A binder for this site on an Hpt domain protein from Marinomonas has to satisfy several kinds of chemistry at once. Leucine, valine and aromatic side chains offer greasy surface on the target's helices, but acidic residues, an arginine and a short polar loop lie right beside them. The problem is to cover the nonpolar parts without stranding a charge or leaving a buried polar group unpaired.

The target sequence is: MTSTAKQFDYHDFKWRLGENTELMKVVVSEFLNEAYSFLEAIEDEVTAKNWNQVAPLAHKVKGASSEVSSLYLPSLAKKLELAARDELVDEVLLYKADLKKHFDALAEEMRVEFDL

The starting design is a 94-residue minibinder: DDEYDTLVEILQALYYFLYYNEEEEPAEFIAEVDALLAEAKQLLDEVDFQINAHFFNSTTSSIISSIWQLLMRIIRLILRRRRRIRRRRRRRRQ

A model of the two together, with the target as the first chain:
Amino acid sequence: MTSTAKQFDYHDFKWRLGENTELMKVVVSEFLNEAYSFLEAIEDEVTAKNWNQVAPLAHKVKGASSEVSSLYLPSLAKKLELAARDELVDEVLLYKADLKKHFDALAEEMRVEFDL
Amino acid sequence: DDEYDTLVEILQALYYFLYYNEEEEPAEFIAEVDALLAEAKQLLDEVDFQINAHFFNSTTSSIISSIWQLLMRIIRLILRRRRRIRRRRRRRRQ
């Protein structure tokens, strides 16, 4: 990826793990599995209109994506968390869609970068 | 089996990170991570013993899961430490 629209700060992530790309790959692999699971659960809870169950899941996405230096997911997940707590349905739907879109892009970048 | 080898490689990488990287870490952080690494090593040795004794069962799988959780905890401590310290370390290097 050569665009300024990258989905995560590769160099920050690499520096934080002591320049060890094998550790980066381990963390990314765990992150992709965890975040995908949380996003599927969010989709289920939104479909069931369980807004107060969306917030803790969004909080987990925020934490997990921050660990991998995601540029967009932490703030989108925070917005989703807050919208869900306030039961602002239109905002929940908006931020859920944006979160999924950016997760898919991030996951693709990470699979290419780490040969996953 | 392949999972055991993967856990060994991760443990080795974390020891290398702790003791052979260029960044000076506080003695307290080194001691905390080293204690967790020692715990992970002990559990990995137990798995190795069970494999060699042909006792691979649900208990072995539970220990393996605990090792993964422990290694990920160590990695997350490193990530959290480095996020906050990065800005101060740049100042020290200059």

All the structures and changes in binding described here come from computer predictions, and none has been measured.

At the start, the binder's first helix lays Ile10, Ala13, Leu14 and Phe17 against the target's Val26, Leu23, Leu17 and Gly18. Its third helix contributes Met72, Ile75, Arg76 and Leu79, followed by Arg82 and Arg83 in a loop and Arg86 in the fourth helix. Each round mutates the parent sequence, meaning the best design so far.

Round 1 changes leucine 14 to glutamine and arginine 86 to leucine, and the design is predicted to bind worse. In the parent, Leu14 rests on the target's Leu23, while Arg86 forms a salt bridge with the target's Asp12 and leans on Trp15. The mutant has no reliable pose, so its contacts are unknown. A polar amide is a plausible misfit against leucine, but this round cannot separate the two mutations.

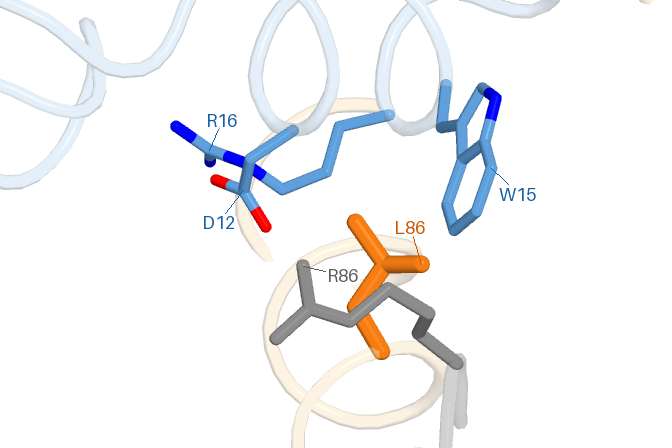
Arginine 86 to leucine near the target's Asp12, Trp15 and Arg16, with the old side chain gray, the new one orange and target residues blue. The close-ups each come from a single predicted structure, whose polar contacts are dashed; the text counts only contacts that most of the models share.

Round 2 turns arginine 83 to lysine, and the ranking hardly moves. This loop arginine sits close to the target's Arg16, a meeting of like charges. Lysine keeps the positive charge and only grazes Arg16 and Ser66, so there seems little to gain or lose. The parent stays.

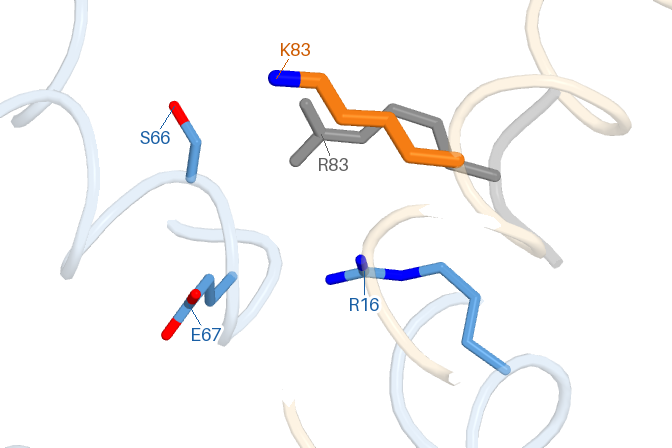
Arginine 83 to lysine, beside the target's Arg16, Ser66 and Glu67.

In round 3, mutating leucine 79 to aspartate is predicted to diminish binding greatly. Leu79 nestles among the target's Phe13, Arg16, Leu17 and Glu67, and its backbone hydrogen bonds to Arg16. With aspartate, no dependable pose emerges. A short, charged side chain would probably shed water here without replacing leucine's nonpolar packing.

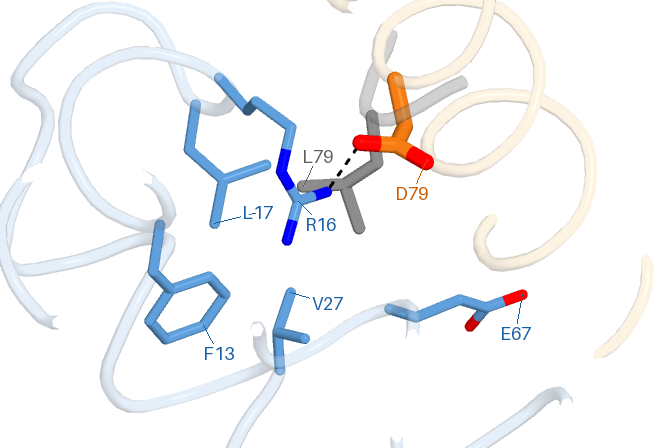
Leucine 79 to aspartate, among the target's Phe13, Arg16, Leu17, Val27 and Glu67.

Round 4 takes arginine 86 to asparagine, with essentially no change in predicted affinity. Asparagine still touches the target's Trp15 but gives up the salt bridge to Asp12. That ion pair therefore appears dispensable, as salt bridges exposed to water often are. It also makes Gln14 the likelier source of trouble in round 1, although leucine at 86 has not been tested alone. The parent is kept.

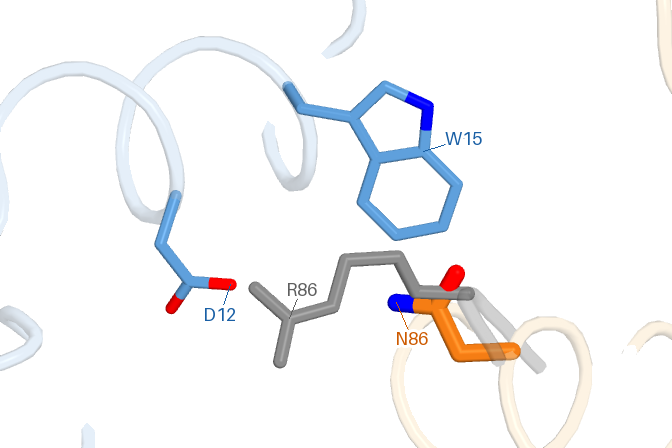
Arginine 86 to asparagine, next to the target's Asp12 and Trp15.

With leucine 79 to lysine in round 5, the design ranks far worse. The snug contacts around the target's Phe13 and Leu17 again give way to an uncertain pose. Both signs of charge now fare badly here, even though the target's Arg16 and Glu67 are close enough to look like partners. The pocket seems to need a hydrophobic occupant.

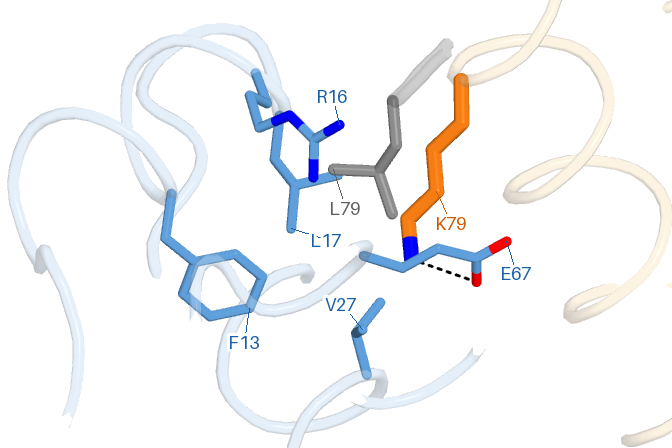
Leucine 79 to lysine, with the target's Phe13, Arg16, Leu17, Val27 and Glu67.

Round 6 combines phenylalanine 17 to valine with serine 65 to arginine, and the result is predicted to bind more tightly. The binder's Phe17 covers the target's Leu17 and Gly18, whereas the smaller valine touches only Leu17. The binder's Tyr20 now reaches Gly18, and its Arg82 shifts a hydrogen bond from the backbone of the target's Trp15 to that of Arg16. Less bulk may let the first helix settle against the target's loop. Position 65, in the third helix, has no lasting target contact before or after, but an indirect contribution remains possible. Both mutations enter the parent sequence.

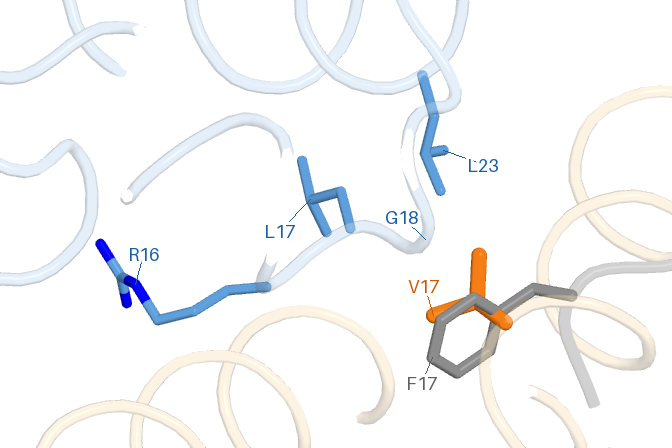
Phenylalanine 17 to valine, facing the target's Arg16, Leu17, Gly18 and Leu23.

Round 7 swaps arginine 86 to lysine and ranks about level with the new parent. By now the arginine only rests against the target's Trp15, and lysine makes no persistent contact at all. As with asparagine, the position appears to contribute little, and the mutation is not retained.

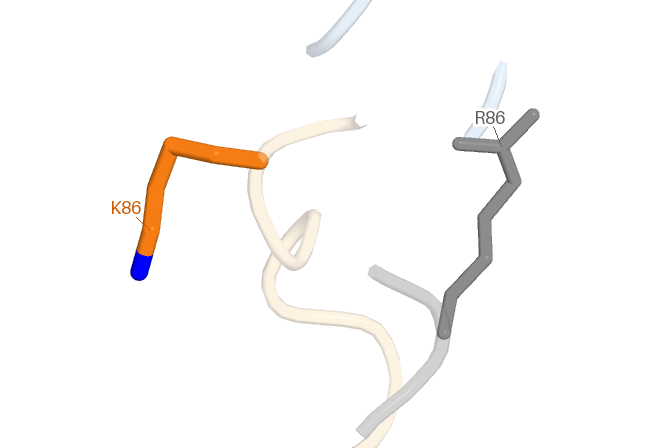
Arginine 86 to lysine, with the old binder overlaid on the new pose and no target residue near enough to draw.

Predicted affinity decreases in round 8, which pairs arginine 76 to lysine with arginine 82 to tyrosine. Arg76 forms salt bridges with the target's Glu30, Glu34 and Glu67, while lysine reaches only Glu34. Tyr82 still lies against the target's Arg16 but loses the hydrogen bond to its backbone, and the binder's Tyr20 and Arg86 also lose contact. Arginine's broad guanidinium group can donate hydrogen bonds in several directions, so either replacement could be costly.

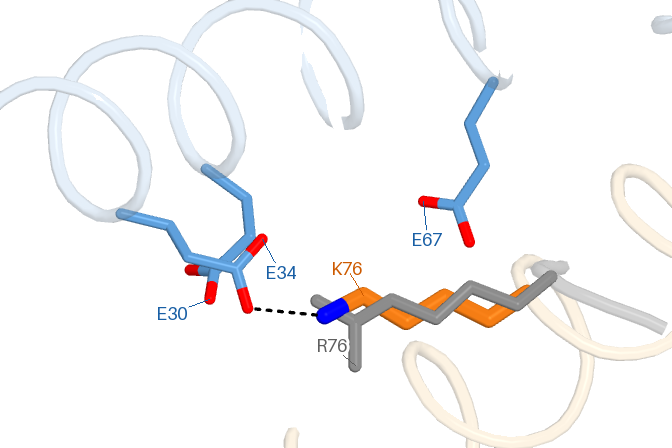
Arginine 76 to lysine, near the target's Glu30, Glu34 and Glu67.

Round 9 changes asparagine 21 to valine, and the design is predicted to bind far better. This first-helix residue is at the fringe of the interface, brushing the target's Trp15 before and Gly18 after. Around it, the binder's Val17 gains contact with the target's Asn20, Tyr20 with Glu19, and Arg82 recovers its hydrogen bond to the Trp15 backbone. Other contacts lapse, including the binder's Ile75 with Val27, Arg76 with Glu30 and Arg86 with Trp15. Valine's own contact does not explain so large a gain, though it may help seat its neighbors against the target's loop. This becomes the parent sequence.

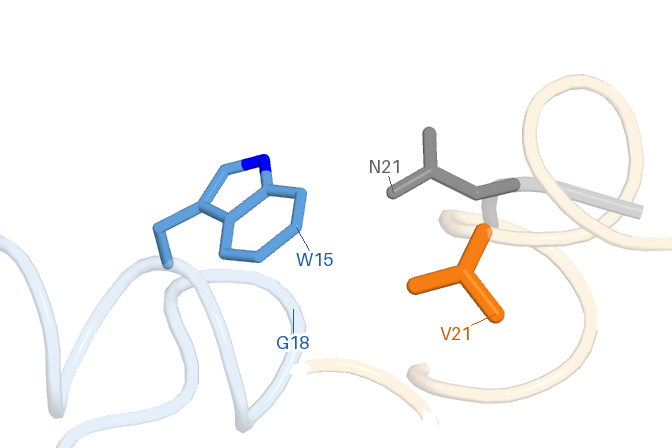
Asparagine 21 to valine, near the target's Trp15 and Gly18.

Round 10 brings isoleucine 10 to asparagine together with arginine 83 to glutamine, and predicted binding is weaker. Ile10 packs against the target's Val26, but asparagine moves to Leu23. Gln83 removes the like-charge pairing with the target's Arg16 and settles on Ser66. Meanwhile, the binder's Val17 leaves Asn20 and Arg82 loses its bond to the Trp15 backbone. Putting an amide on a greasy patch may outweigh any relief from repulsion, though neither mutation is isolated.

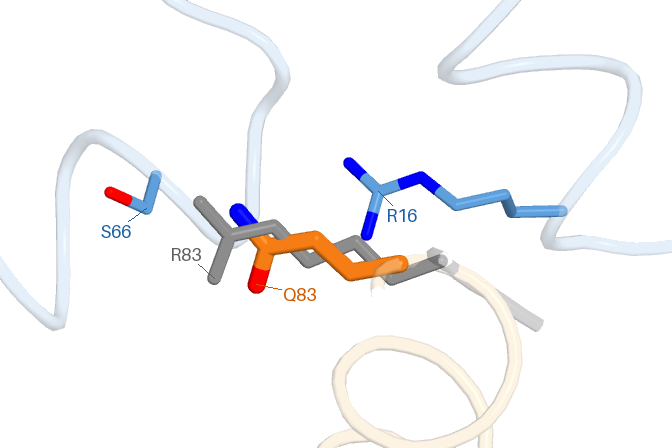
Arginine 83 to glutamine, beside the target's Arg16 and Ser66.

In round 11, isoleucine 78 to tyrosine and leucine 79 to methionine together rank far worse. Ile78 only skims the target's Arg16, while the larger tyrosine lands on Leu17 and Gly18. Met79 loses leucine's contacts with the target's Phe13 and Val27, along with the backbone hydrogen bond to Arg16. The pose shifts, and despite fresh contacts elsewhere, the binder's Ala13, Leu14 and Val17 come away from the target's Leu23 and Leu17. Tyrosine may crowd out the first helix, methionine may fit the pocket poorly, or both.

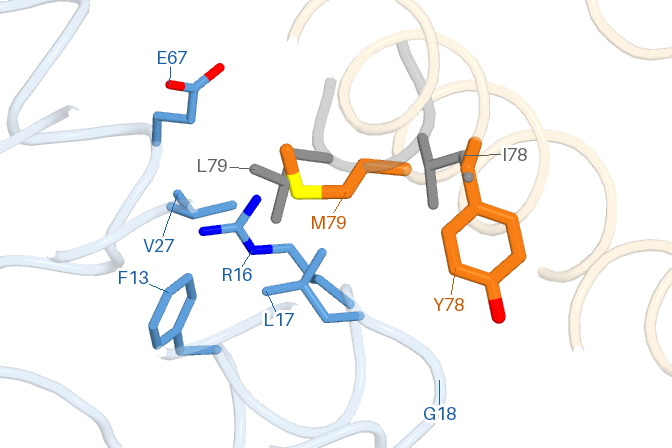
Leucine 79 to methionine and isoleucine 78 to tyrosine, with the target's Phe13, Arg16, Leu17, Gly18, Val27 and Glu67.

Round 12 mutates arginine 82 to leucine, and predicted affinity falls sharply. The parent's arginine lies against the target's Trp15 and Arg16 and hydrogen bonds to the backbone of both. Leucine has no side-chain donor and keeps only the packing on Arg16. The binder's Ala13, Val17 and Tyr20 lose contacts too, and gains at Ile75 and Arg86 do not compensate. Arg82 appears to help hold the surrounding interface in place.

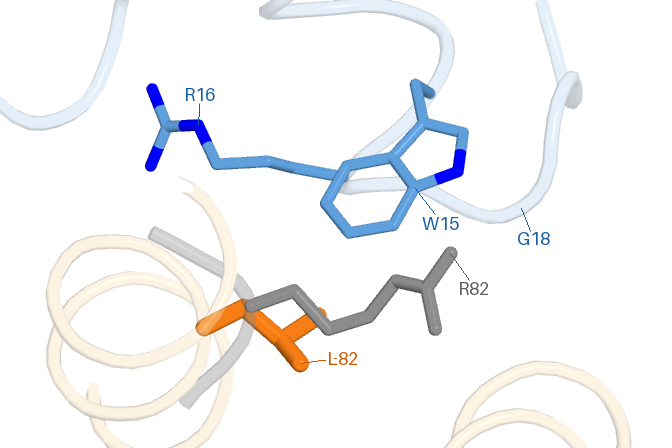
Arginine 82 to leucine, by the target's Trp15, Arg16 and Gly18.

Round 13 makes the mutations leucine 14 to threonine and arginine 76 to glutamate, which are predicted to bind worse as a pair. The shorter threonine scarcely reaches the target's Leu23. Glu76 gives up the salt bridges to the target's Glu34 and Glu67 and brings a negative charge toward that acidic patch. The binder's Arg83 steps in to pair with Glu67, and Met72 picks up Val26, apparently without making up the difference. Either mutation could account for the decline.

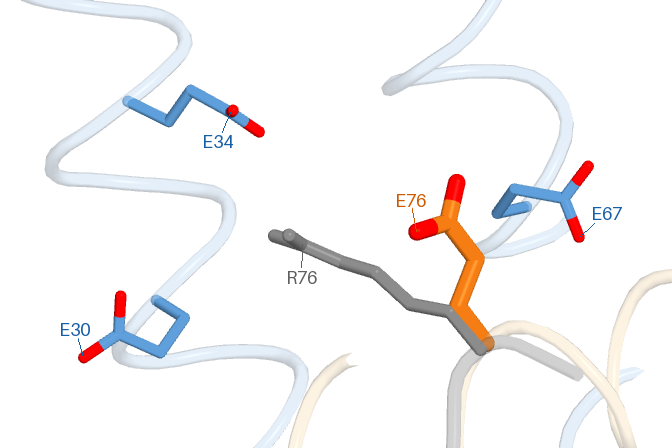
Arginine 76 to glutamate, facing the target's Glu30, Glu34 and Glu67.

Round 14 tries arginine 86 to lysine on the current parent, and predicted binding is about the same. Neither side chain holds a steady contact with the target in this pose, which fits a position outside the working interface. Arginine remains.

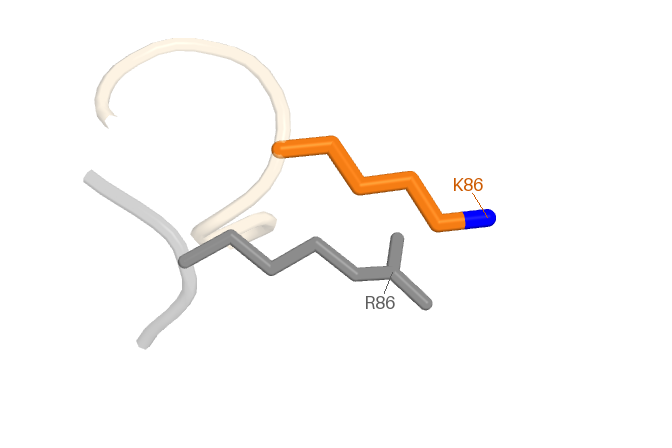
Arginine 86 to lysine, shown with the old binder superposed on the new pose and no target residue within drawing range.

Round 15 introduces arginine 82 to tyrosine alone, and the design is predicted to bind much more weakly. The ring preserves packing on the target's Trp15 and Arg16, yet the hydrogen bonds to their backbone disappear. As with leucine, the binder's Val17 and Tyr20 lose their hold on the target's Asn20 and Glu19. Packing alone seems insufficient here, pointing to arginine's hydrogen bonding as the important feature. Tyr82 may well have contributed to the loss in round 8.

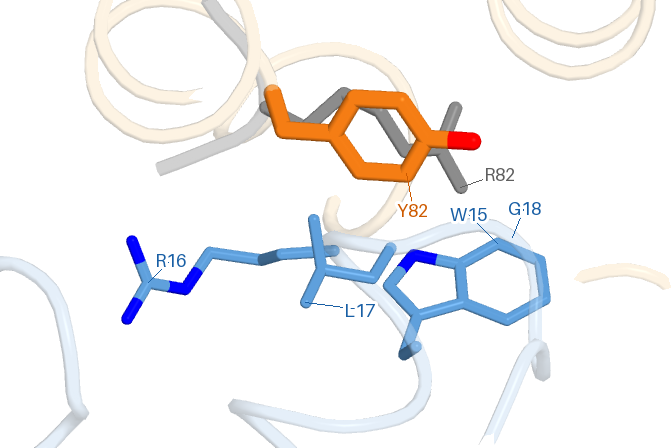
Arginine 82 to tyrosine, against the target's Trp15, Arg16, Leu17 and Gly18.

In round 16, alanine 13 to asparagine is predicted to boost binding. The binder's alanine touches only the target's Leu23. Asparagine keeps that contact while also packing against the target's Asn20 and hydrogen bonding to it. An amide probably suits this spot because the greasy patch meets the polar loop here, putting a partner within reach. The mutation is carried forward.

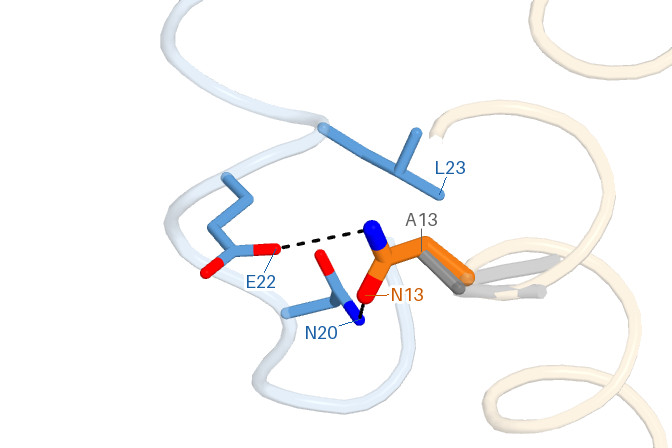
Alanine 13 to asparagine, beside the target's Asn20, Glu22 and Leu23.

That design is the best overall. It carries Asn13, Val17, Val21 and Arg65, has a confidently predicted interface, and ranks far better than the start.

Its sequence is: DDEYDTLVEILQNLYYVLYYVEEEEPAEFIAEVDALLAEAKQLLDEVDFQINAHFFNSTTSSIIRSIWQLLMRIIRLILRRRRRIRRRRRRRRQ

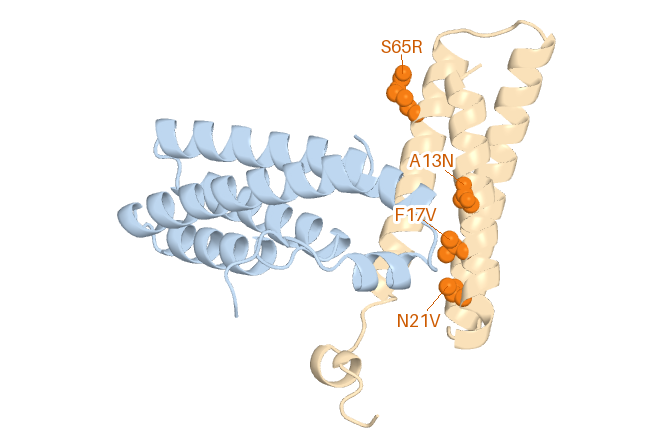
The final complex, with the target pale blue, the binder pale orange and the side chains that differ from the start as orange spheres.

For this target, the predictions most clearly favor two anchors on the binder: a hydrophobic leucine at 79, set among the target's Phe13, Arg16, Leu17 and Val27, and an arginine at 82 to hydrogen bond with the backbone of Trp15 and Arg16. Along the binder's first helix, they favor an asparagine at 13 to meet the target's Asn20, and compact valines near the target's loop at 21 and, less certainly, at 17. Paired mutations also suggest keeping nonpolar Ile10 and Leu14 over the target's Val26 and Leu23, and Arg76 facing its Glu34 and Glu67. The binder's position 86 tolerates asparagine or lysine, and 83 tolerates lysine, without a predicted gain. The changes to avoid are a charge at 79, a leucine or tyrosine that only packs at 82, and the combination of a bulky ring at 78 with methionine at 79.